An arginine on a helix of the target, a Colicin D immunity protein domain-containing protein from Actinomycetes, stood where a loop and a helix of a 65-residue minibinder came together. Nearby on the target lay more arginines, an aromatic patch and a stretch rich in aspartates.

The target sequence, possibly a single domain of the protein, was: MNTQKPQDRAWSAPSEVTPGTGVAWQLRFMNDLTNGQMSGPEFARAWLSARRRVLDGNERVRENFERILYDVFYLLDDYVIDPALRGPDDITDEQLVDRVRDCLERLRGLERK

The starting binder was: MKYTEDDFVFLRQYVKNGGIPVTPADYSPNERKALELLRAFFEASEEKDPRKVAKAFIDYLKSQQ

Modelled complex:
């Protein structure tokens, strides 16, 4: 069942990403989070699940694109889903949204030049 | 036997969320084995702070690779 066509080259920008791929879902979830369509906890679960698809599918993005996705990955490393378990040094949902919005802006900057 | 950064993030998140996984419930073989070893490490550890125990365990795993 896993006979998807391999990528010919790494994607350089969000507009190059093939629909239905793990990276495409990650980008979708980042937008959903920042536009209020997805909560922080929902985003954390969905985005990391899509990352498993990225890894299992050997999906490739260019280095500057990958760095931004890594920043989201490590942001979620610090994120505690249940607010009741958060300490004063853990990020808030508002901080999560702000940081992801910054990452989306950086991704937009990869589009054409 | 070879653990990745994704495995280390999984372990940290598992501990930070009180033993509730952030990712889907179908653990990978690495995740299953790492959780078994983490539990044994917790039982043997004098440290009571789960986040510190997980950090020490991850440092140990890295030292073995």
């Amino acid at each position: 069942m896993n006979t998807q066509k391999p990528q010919d080259r790494a994607w350089s920008a969000p507009s190059e990403v093939t629909p239905g791929t793990g990276v495409a879902w990650q980008l979708r979830f980042m937008n959903d989070l920042t536009n209020g369509q997805m909560s922080g906890p929902e985003f954390a679960r969905a985005w990391l699940s899509a990352r498993r698809r990225v890894l299992d599918g050997n999906e490739r993005v260019r280095e500057n694109f990958e760095r931004i996705l890594y920043d989201v990955f490590y942001l979620l490393d610090d994120y505690v889903i249940d607010p009741a378990l958060r300490g004063p040094d853990d990020i808030t949902d508002e901080q999560l949204v702000d940081r992801v919005r910054d990452c989306l802006e950086r991704l937009r900057g990869l589009e054409r030049k | 036997m070879k653990y990745t950064e994704d495995d280390f993030v999984f372990l940290r998140q598992y501990v930070k969320n009180g033993g509730i996984p952030v990712t889907p419930a179908d653990y990978s073989p690495n995740e299953r084995k790492a959780l078994e070893l983490l539990r044994a490490f917790f039982e043997a550890s004098e440290e009571k702070d789960p986040r510190k125990v997980a950090k020490a365990f991850i440092d140990y795993l890295k030292s073995q690779q």

That arginine, target Arg52, met Thr23 and Asp26 of the binder's loop and Glu31 of its second helix. The binder's first helix ran across target Phe73, Tyr74 and Asp77, and its third helix reached target Asp90. All structures and effects described here came from comparing computed models of the complex, and none was measured.

The first trial combined two binder swaps, Glu5 to Gln and Pro24 to Asp, and was predicted to bind far worse. Glu5 had hydrogen-bonded to target Tyr74, and Pro24 had rested against target Ser49. The variant could not be placed reliably on the target. Losing the proline may have loosened the loop, but the effects of the swaps could not be separated, and the starting design remained the current lead.

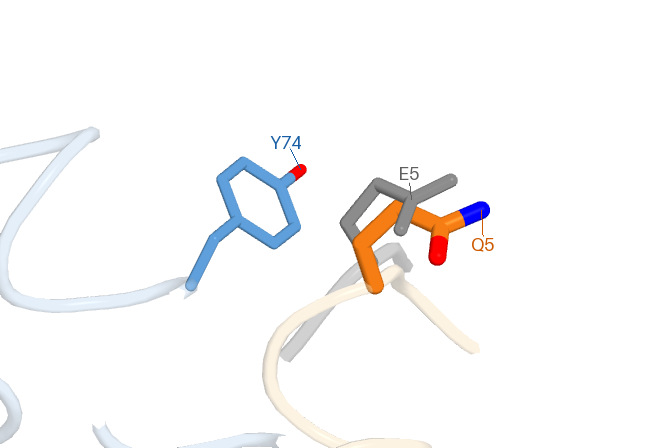
Binder Glu5 to Gln beside target Tyr74, with the old side chain in gray, the new one in orange and the target in blue. Dashes in these pictures mark polar contacts in a single prediction; some don't hold up in repeat predictions, and the text doesn't count them.

Changing binder Thr23 to Glu and binder Arg51 to Lys was strongly disfavored by the calculation. Thr23 had touched target Leu48 and hydrogen-bonded to target Arg52, while binder Arg51, on the third helix, had formed a salt bridge with target Asp90. No dependable complex emerged. A longer, charged residue may have fitted the loop poorly, or lysine may have failed to reproduce arginine's pairing geometry.

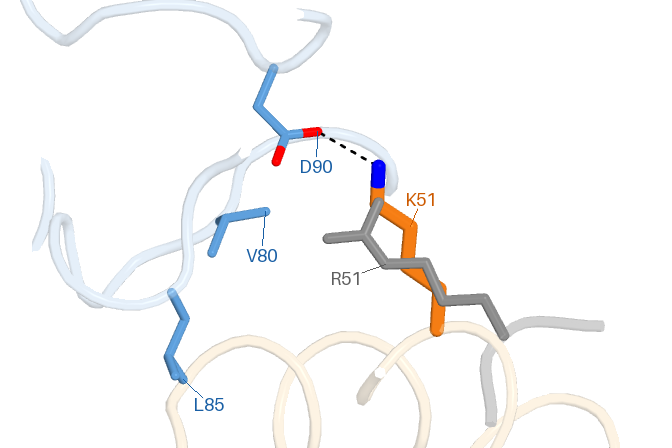
Binder Arg51 to Lys, with target Val80, Leu85 and Asp90.

In the third trial, binder Glu5 to Asp was predicted to leave binding about the same. The shorter acid only grazed target Tyr74 instead of hydrogen-bonding to it, and binder Thr23 lost its hydrogen bond to target Arg52. Neither bond therefore seemed essential. The swap was not kept.

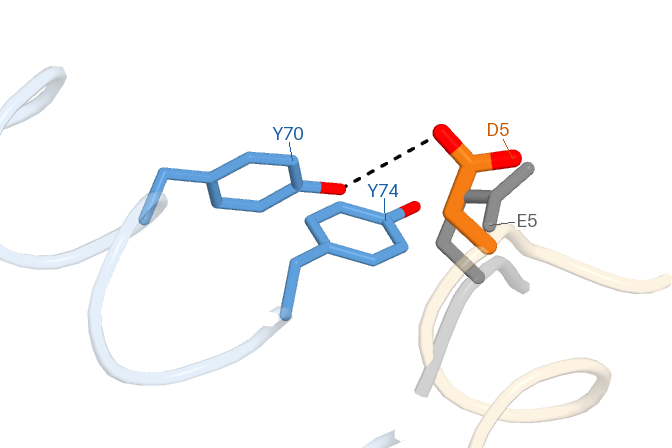
Binder Glu5 to Asp, with target Tyr70 and Tyr74.

Ser28 to Thr, in the binder's loop, was expected to help, and this variant became the current lead. Serine had made no consistent contact with the target, whereas threonine lightly touched target Arg52. Threonine's branched side chain retained the hydroxyl and added a methyl group, which may have steadied the loop or offered a little more surface to the arginine.

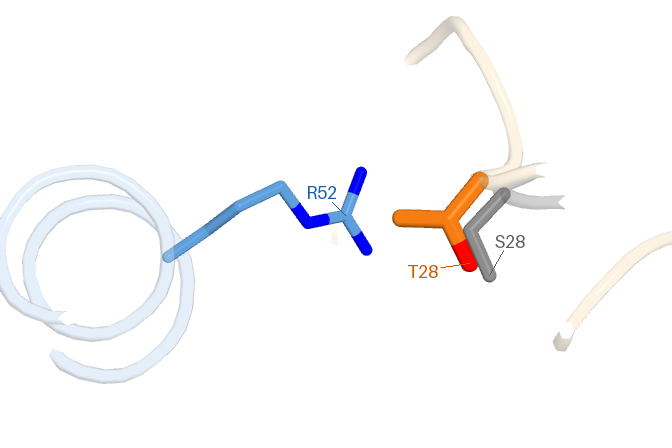
Binder Ser28 to Thr beside target Arg52.

The fifth trial, Asn30 to Ile in the binder's second helix, gave what was expected to be a weaker binder, and it was set aside. Neither residue had a lasting contact with the target, so the contacts did not explain the decline.

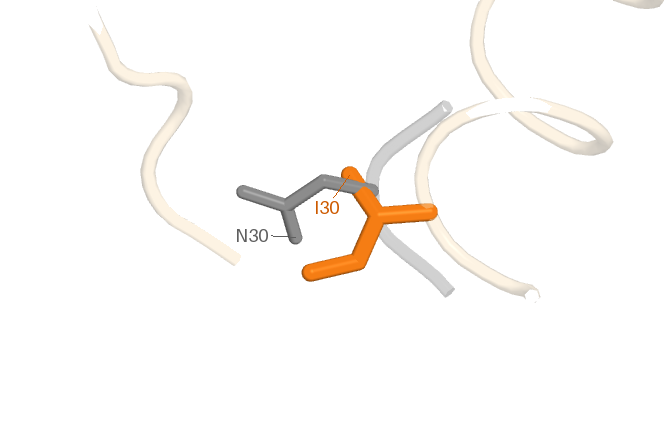
Binder Asn30 to Ile, with no target residue near enough to be drawn.

At the neighboring binder position, Glu31 to Asn was predicted to impair binding severely. Glutamate had formed a salt bridge with target Arg52, and the variant had no well-defined position on the target. The swap both removed a charge and shortened the side chain, and this trial alone could not say which mattered. The current lead kept its glutamate.

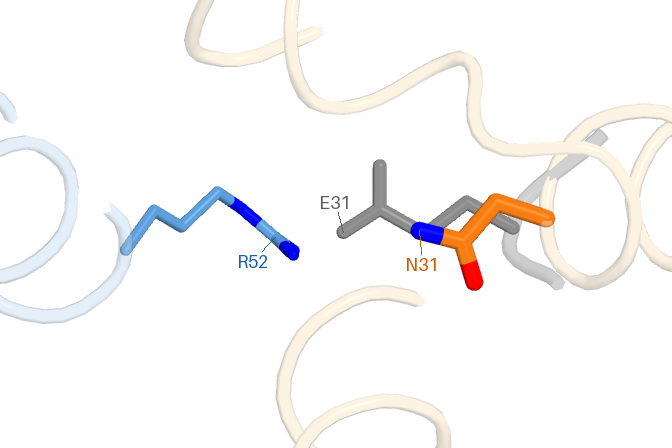
Binder Glu31 to Asn beside target Arg52.

The seventh trial paired binder Gln13 to Leu with Tyr27 to Val and was predicted to bind better. Gln13, on the first helix, had hydrogen-bonded to the backbone of target Leu76, Asp77 and Tyr79; leucine instead lay against Asp77. In the loop, valine brushed target Arg52, where tyrosine had found no regular partner. Binder Thr23 also gained packing against target Arg45 and Ser49, and binder Asp26 gained a hydrogen bond to that serine. A better-seated loop may thus have outweighed the lost bonds, although neither swap could be credited alone. Both were carried forward.

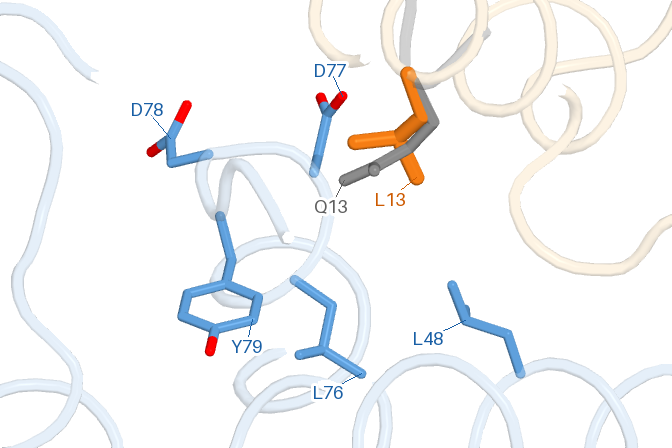
Binder Gln13 to Leu, with target Leu48, Leu76, Asp77, Asp78 and Tyr79.

Lys16 to Asn, on the binder's first helix, was expected to hurt greatly and was dropped. Lysine had laid its long side chain against target Val80 and donated a hydrogen bond to the backbone of target Asp77. Asparagine was probably too short to do both, though the modelled complex was too uncertain to show what it did instead.

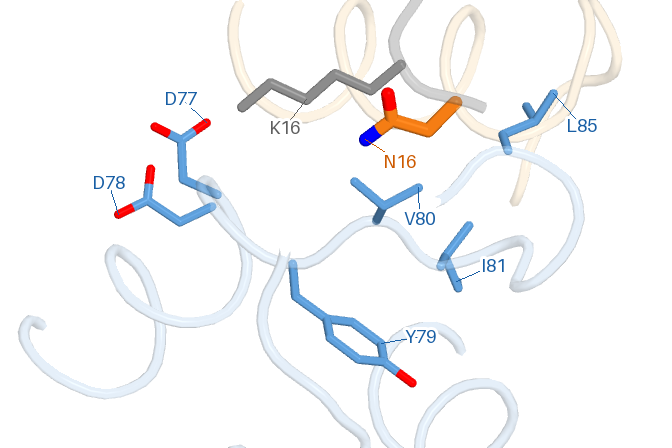
Binder Lys16 to Asn, with target Asp77, Asp78, Val80 and Ile81.

With Asp6 to Glu and Asp26 to Leu, the binder was predicted to bind much worse. Asp6 had formed a salt bridge with target Arg51 while sitting against target Phe73. Asp26 had hydrogen-bonded to target Ser49 and, through its own backbone, to target Arg52. The variant lacked a trustworthy binding mode, and neither swap was kept. Extra length may have misplaced the acid at position 6, or leucine may have been a poor partner for the serine hydroxyl.

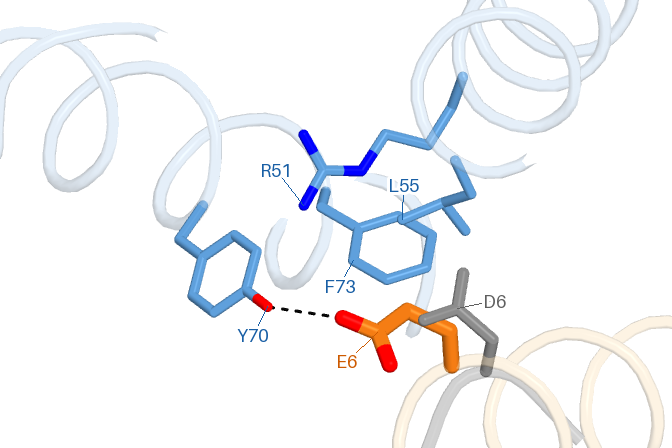
Binder Asp6 to Glu, with target Arg51, Leu55, Tyr70 and Phe73.

The tenth trial returned binder Thr28 to Ser, a swap heavily disfavored by the calculation. By this stage threonine was nestled against target Arg52, and without its methyl group the binder could no longer be positioned with confidence. The penalty exceeded the earlier gain, suggesting that threonine mattered more once Leu13 and Val27 were in the binder. Thr28 stayed.

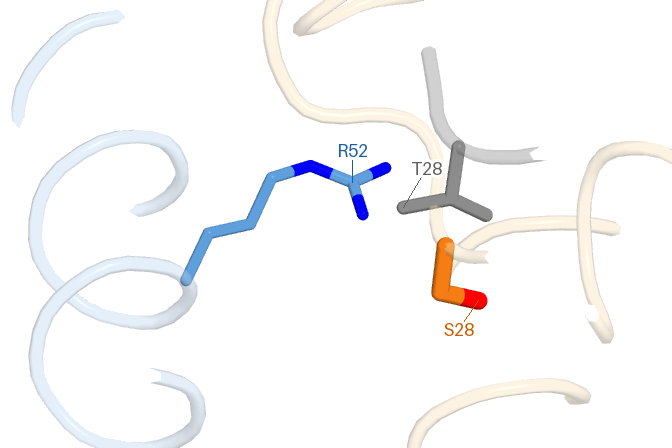
Binder Thr28 to Ser beside target Arg52.

Gly18 to Ile and Asp26 to Gln, both in the binder's loop, together gave what was expected to be a far weaker binder. Glycine had just reached target Leu85, and Asp26 had held its hydrogen bonds to target Ser49 and Arg52. The new contacts could not be read reliably. Isoleucine may have strained a turn suited to glycine, or glutamine may have upset the bond to serine. Both swaps were discarded.

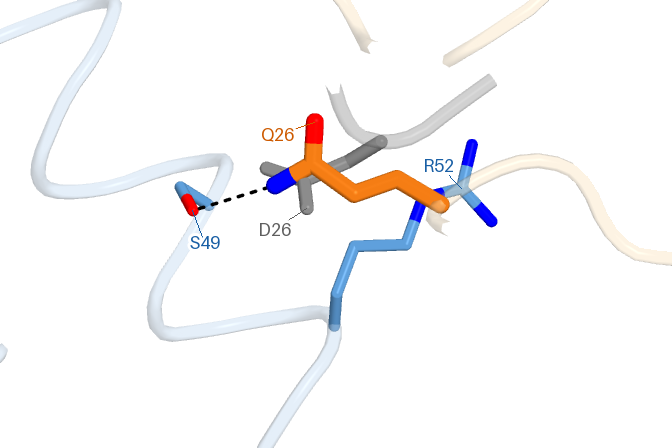
Binder Asp26 to Gln, with target Ser49 and Arg52.

In the twelfth trial, binder Arg12 to His was predicted to impair binding sharply, leaving the current lead unchanged. Arginine had extended from the first helix to form a salt bridge with target Asp77. No convincing arrangement was found with histidine, which, being shorter and mostly uncharged at neutral pH, was probably a poor substitute opposite this acid.

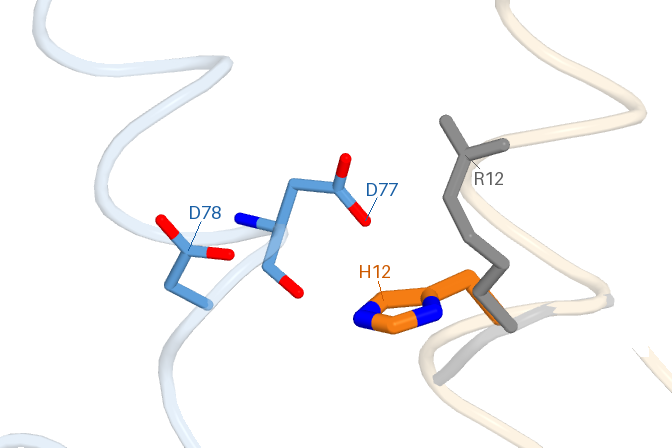
Binder Arg12 to His, overlaid on the earlier design's pose, with target Asp77 and Asp78.

Binder Thr28 to Pro was expected to hurt badly and was not retained. Threonine had leaned on target Arg52, whereas the proline variant's placement was unresolved. Proline removed both the hydroxyl and the backbone amide hydrogen while restricting backbone rotation, so it may have forced the loop into an unsuitable shape.

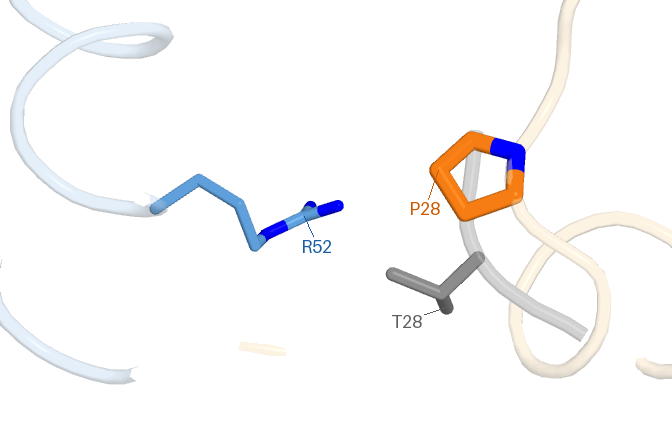
Binder Thr28 to Pro, overlaid on the earlier design's pose, beside target Arg52.

The fourteenth trial, binder Glu31 to Asp, was predicted to bind far worse, and the current lead stood. Glutamate had been paired with target Arg52, and aspartate yielded no reliable complex despite carrying the same charge. Aspartate and the earlier asparagine were each a methylene group shorter than glutamate, which pointed to side-chain length as a requirement here.

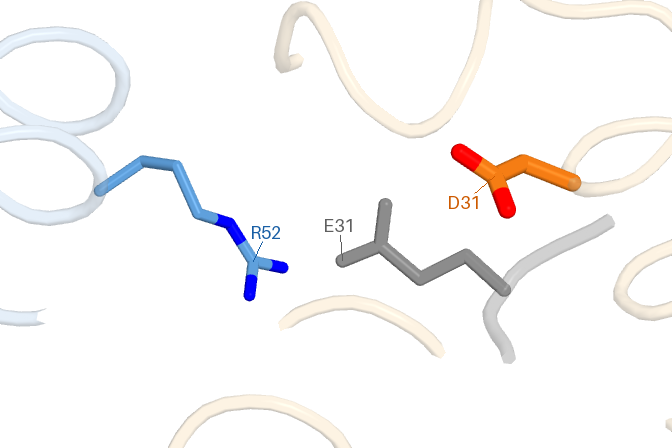
Binder Glu31 to Asp beside target Arg52.

Ile20 to Lys and Thr23 to Asn, made together in the binder's loop, were favored by the calculation, and both entered the current lead. Position 20 had no persistent target contact before or after. Thr23 had lain against target Arg45, Leu48 and Ser49, whereas asparagine concentrated on Arg45, touching it and hydrogen-bonding to its backbone. Binder Thr28 meanwhile lost its packing against target Arg52. The new bond may have anchored the loop more precisely, but an indirect contribution from the lysine could not be excluded.

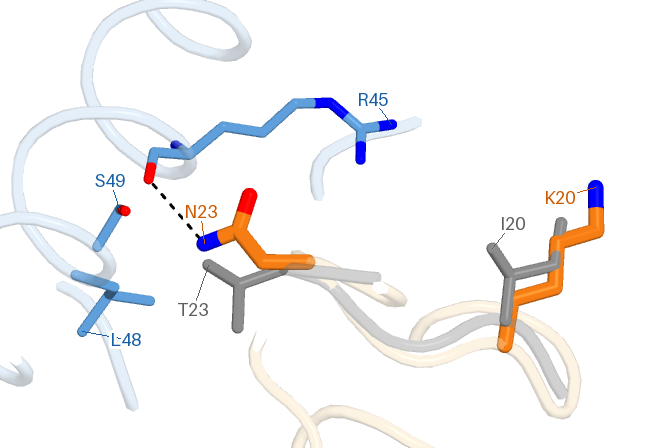
Binder Thr23 to Asn and Ile20 to Lys, with target Arg45, Leu48 and Ser49.

Swapping Asn17 to Lys, at the end of the binder's first helix, was predicted to impair binding greatly. Asparagine had hydrogen-bonded to the backbone of target Ile81, and with lysine the binder's location became uncertain. A compact amide probably matched the distance to that backbone better than a long, charged chain. Asn17 was retained.

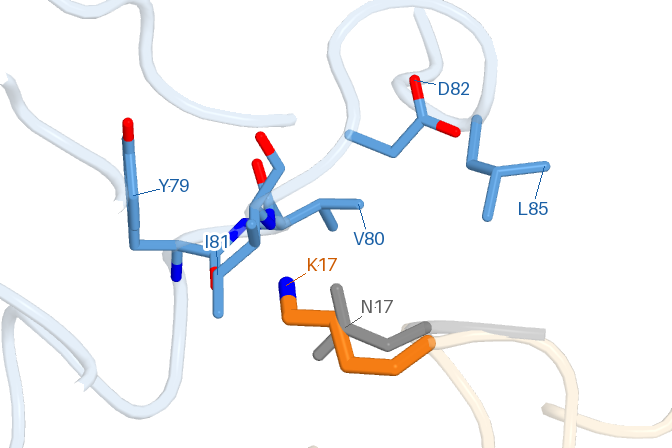
Binder Asn17 to Lys, overlaid on the earlier design's pose, with target Tyr79, Val80, Ile81, Asp82 and Leu85.

The seventeenth trial combined binder Val22 to Leu with binder Arg51 to Asp and was strongly disfavored by the calculation. Val22 had fitted against target Arg45 and Ile81, with its backbone hydrogen-bonded to that arginine, and binder Arg51 had paired with target Asp90. Leucine may have crowded its site, or the new acid may have repelled the target's aspartate. With no credible complex and two simultaneous swaps, the cause stayed open, and neither was adopted.

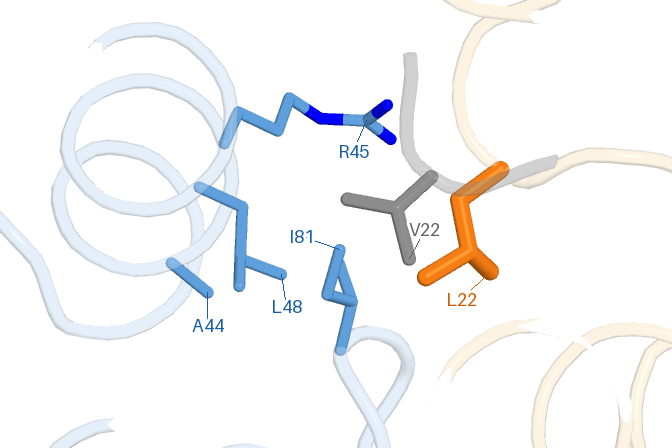
Binder Val22 to Leu, overlaid on the earlier design's pose, with target Ala44, Arg45, Leu48 and Ile81.

Binder Glu31 to Gln was predicted to improve binding and was carried forward. The salt bridge with target Arg52 gave way to a glancing contact, and the backbone of binder Asp26 lost its hydrogen bond to the same arginine. Elsewhere, binder Asp6 gained packing against target Leu55, as did binder Asp26 against target Ser49. Glutamine preserved the length that asparagine and aspartate lacked, so reach appeared to matter more than charge, although the shorter residues had been tested in earlier leads.

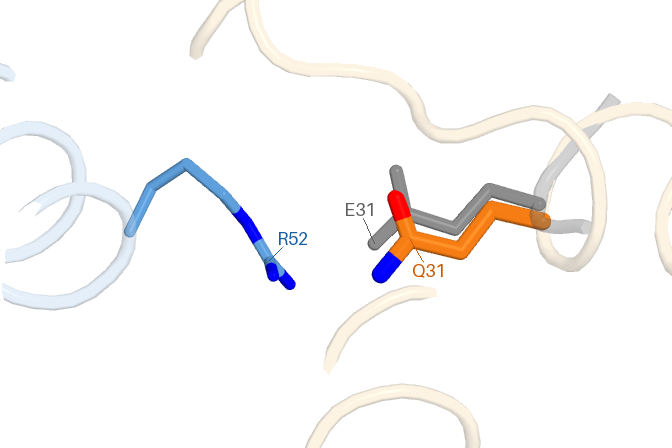
Binder Glu31 to Gln beside target Arg52.

In the nineteenth trial, binder Asp6 to Met was expected to hurt, and it was not kept. Methionine spread across target Arg51, Arg52, Leu55 and Phe73 but could not make aspartate's salt bridge with target Arg51. Binder Lys16 also lost a salt bridge with target Asp78, and binder Asp26 its packing against target Ser49. Broader nonpolar contact apparently did not make up for these losses.

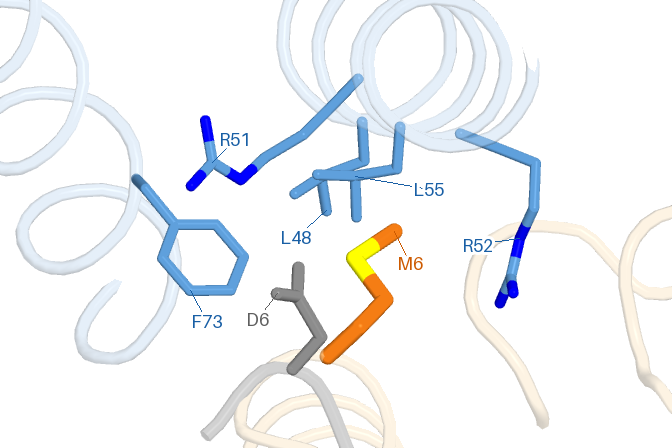
Binder Asp6 to Met, with target Leu48, Arg51, Arg52, Leu55 and Phe73.

The best design overall came from the eighteenth trial: MKYTEDDFVFLRLYVKNGGKPVNPADVTPNQRKALELLRAFFEASEEKDPRKVAKAFIDYLKSQQ

It carried Gln13 to Leu, Ile20 to Lys, Thr23 to Asn, Tyr27 to Val, Ser28 to Thr and Glu31 to Gln. It was predicted to bind far better than the starting design, and its interface was modelled with confidence.

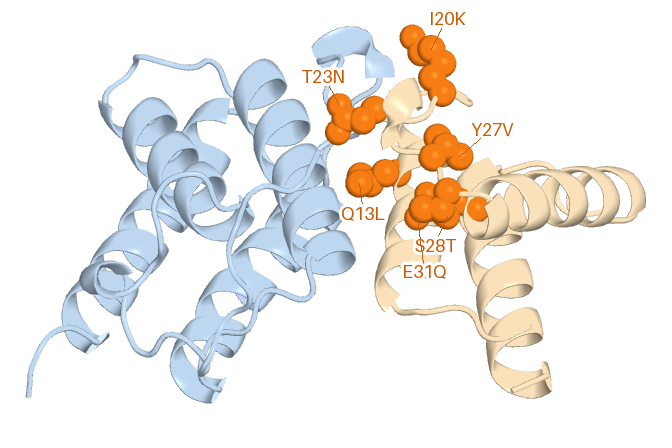
The whole final complex, with the target in pale blue, the binder in pale orange and the side chains that differ from the start as orange spheres.

Against this target, the predictions favored a first helix with well-placed charges: a short acid at binder position 6 for target Arg51, and long, positive side chains at 12 and 16 for the patch around target Asp77 and Asp78. Binder Val9 and Leu13 supplied nonpolar packing, and a short amide at 17 met the backbone of target Ile81. Position 5 accepted either acid. On the third helix, binder Arg51 paired with target Asp90, though it was never varied alone.

In the binder's loop and second helix, the predictions favored a design with Val22 and Asn23 against target Arg45, Asp26 against target Ser49 and Arg52, threonine at 28 and glutamine at 31. The evidence for positions 22, 23 and 26 came only from paired swaps and was less certain. The clearest changes to avoid, judged by single swaps in the calculation, were shorter side chains at binder positions 12, 16 and 31, lysine at 17, serine or proline at 28 and, less severely, methionine at 6 or isoleucine at 30.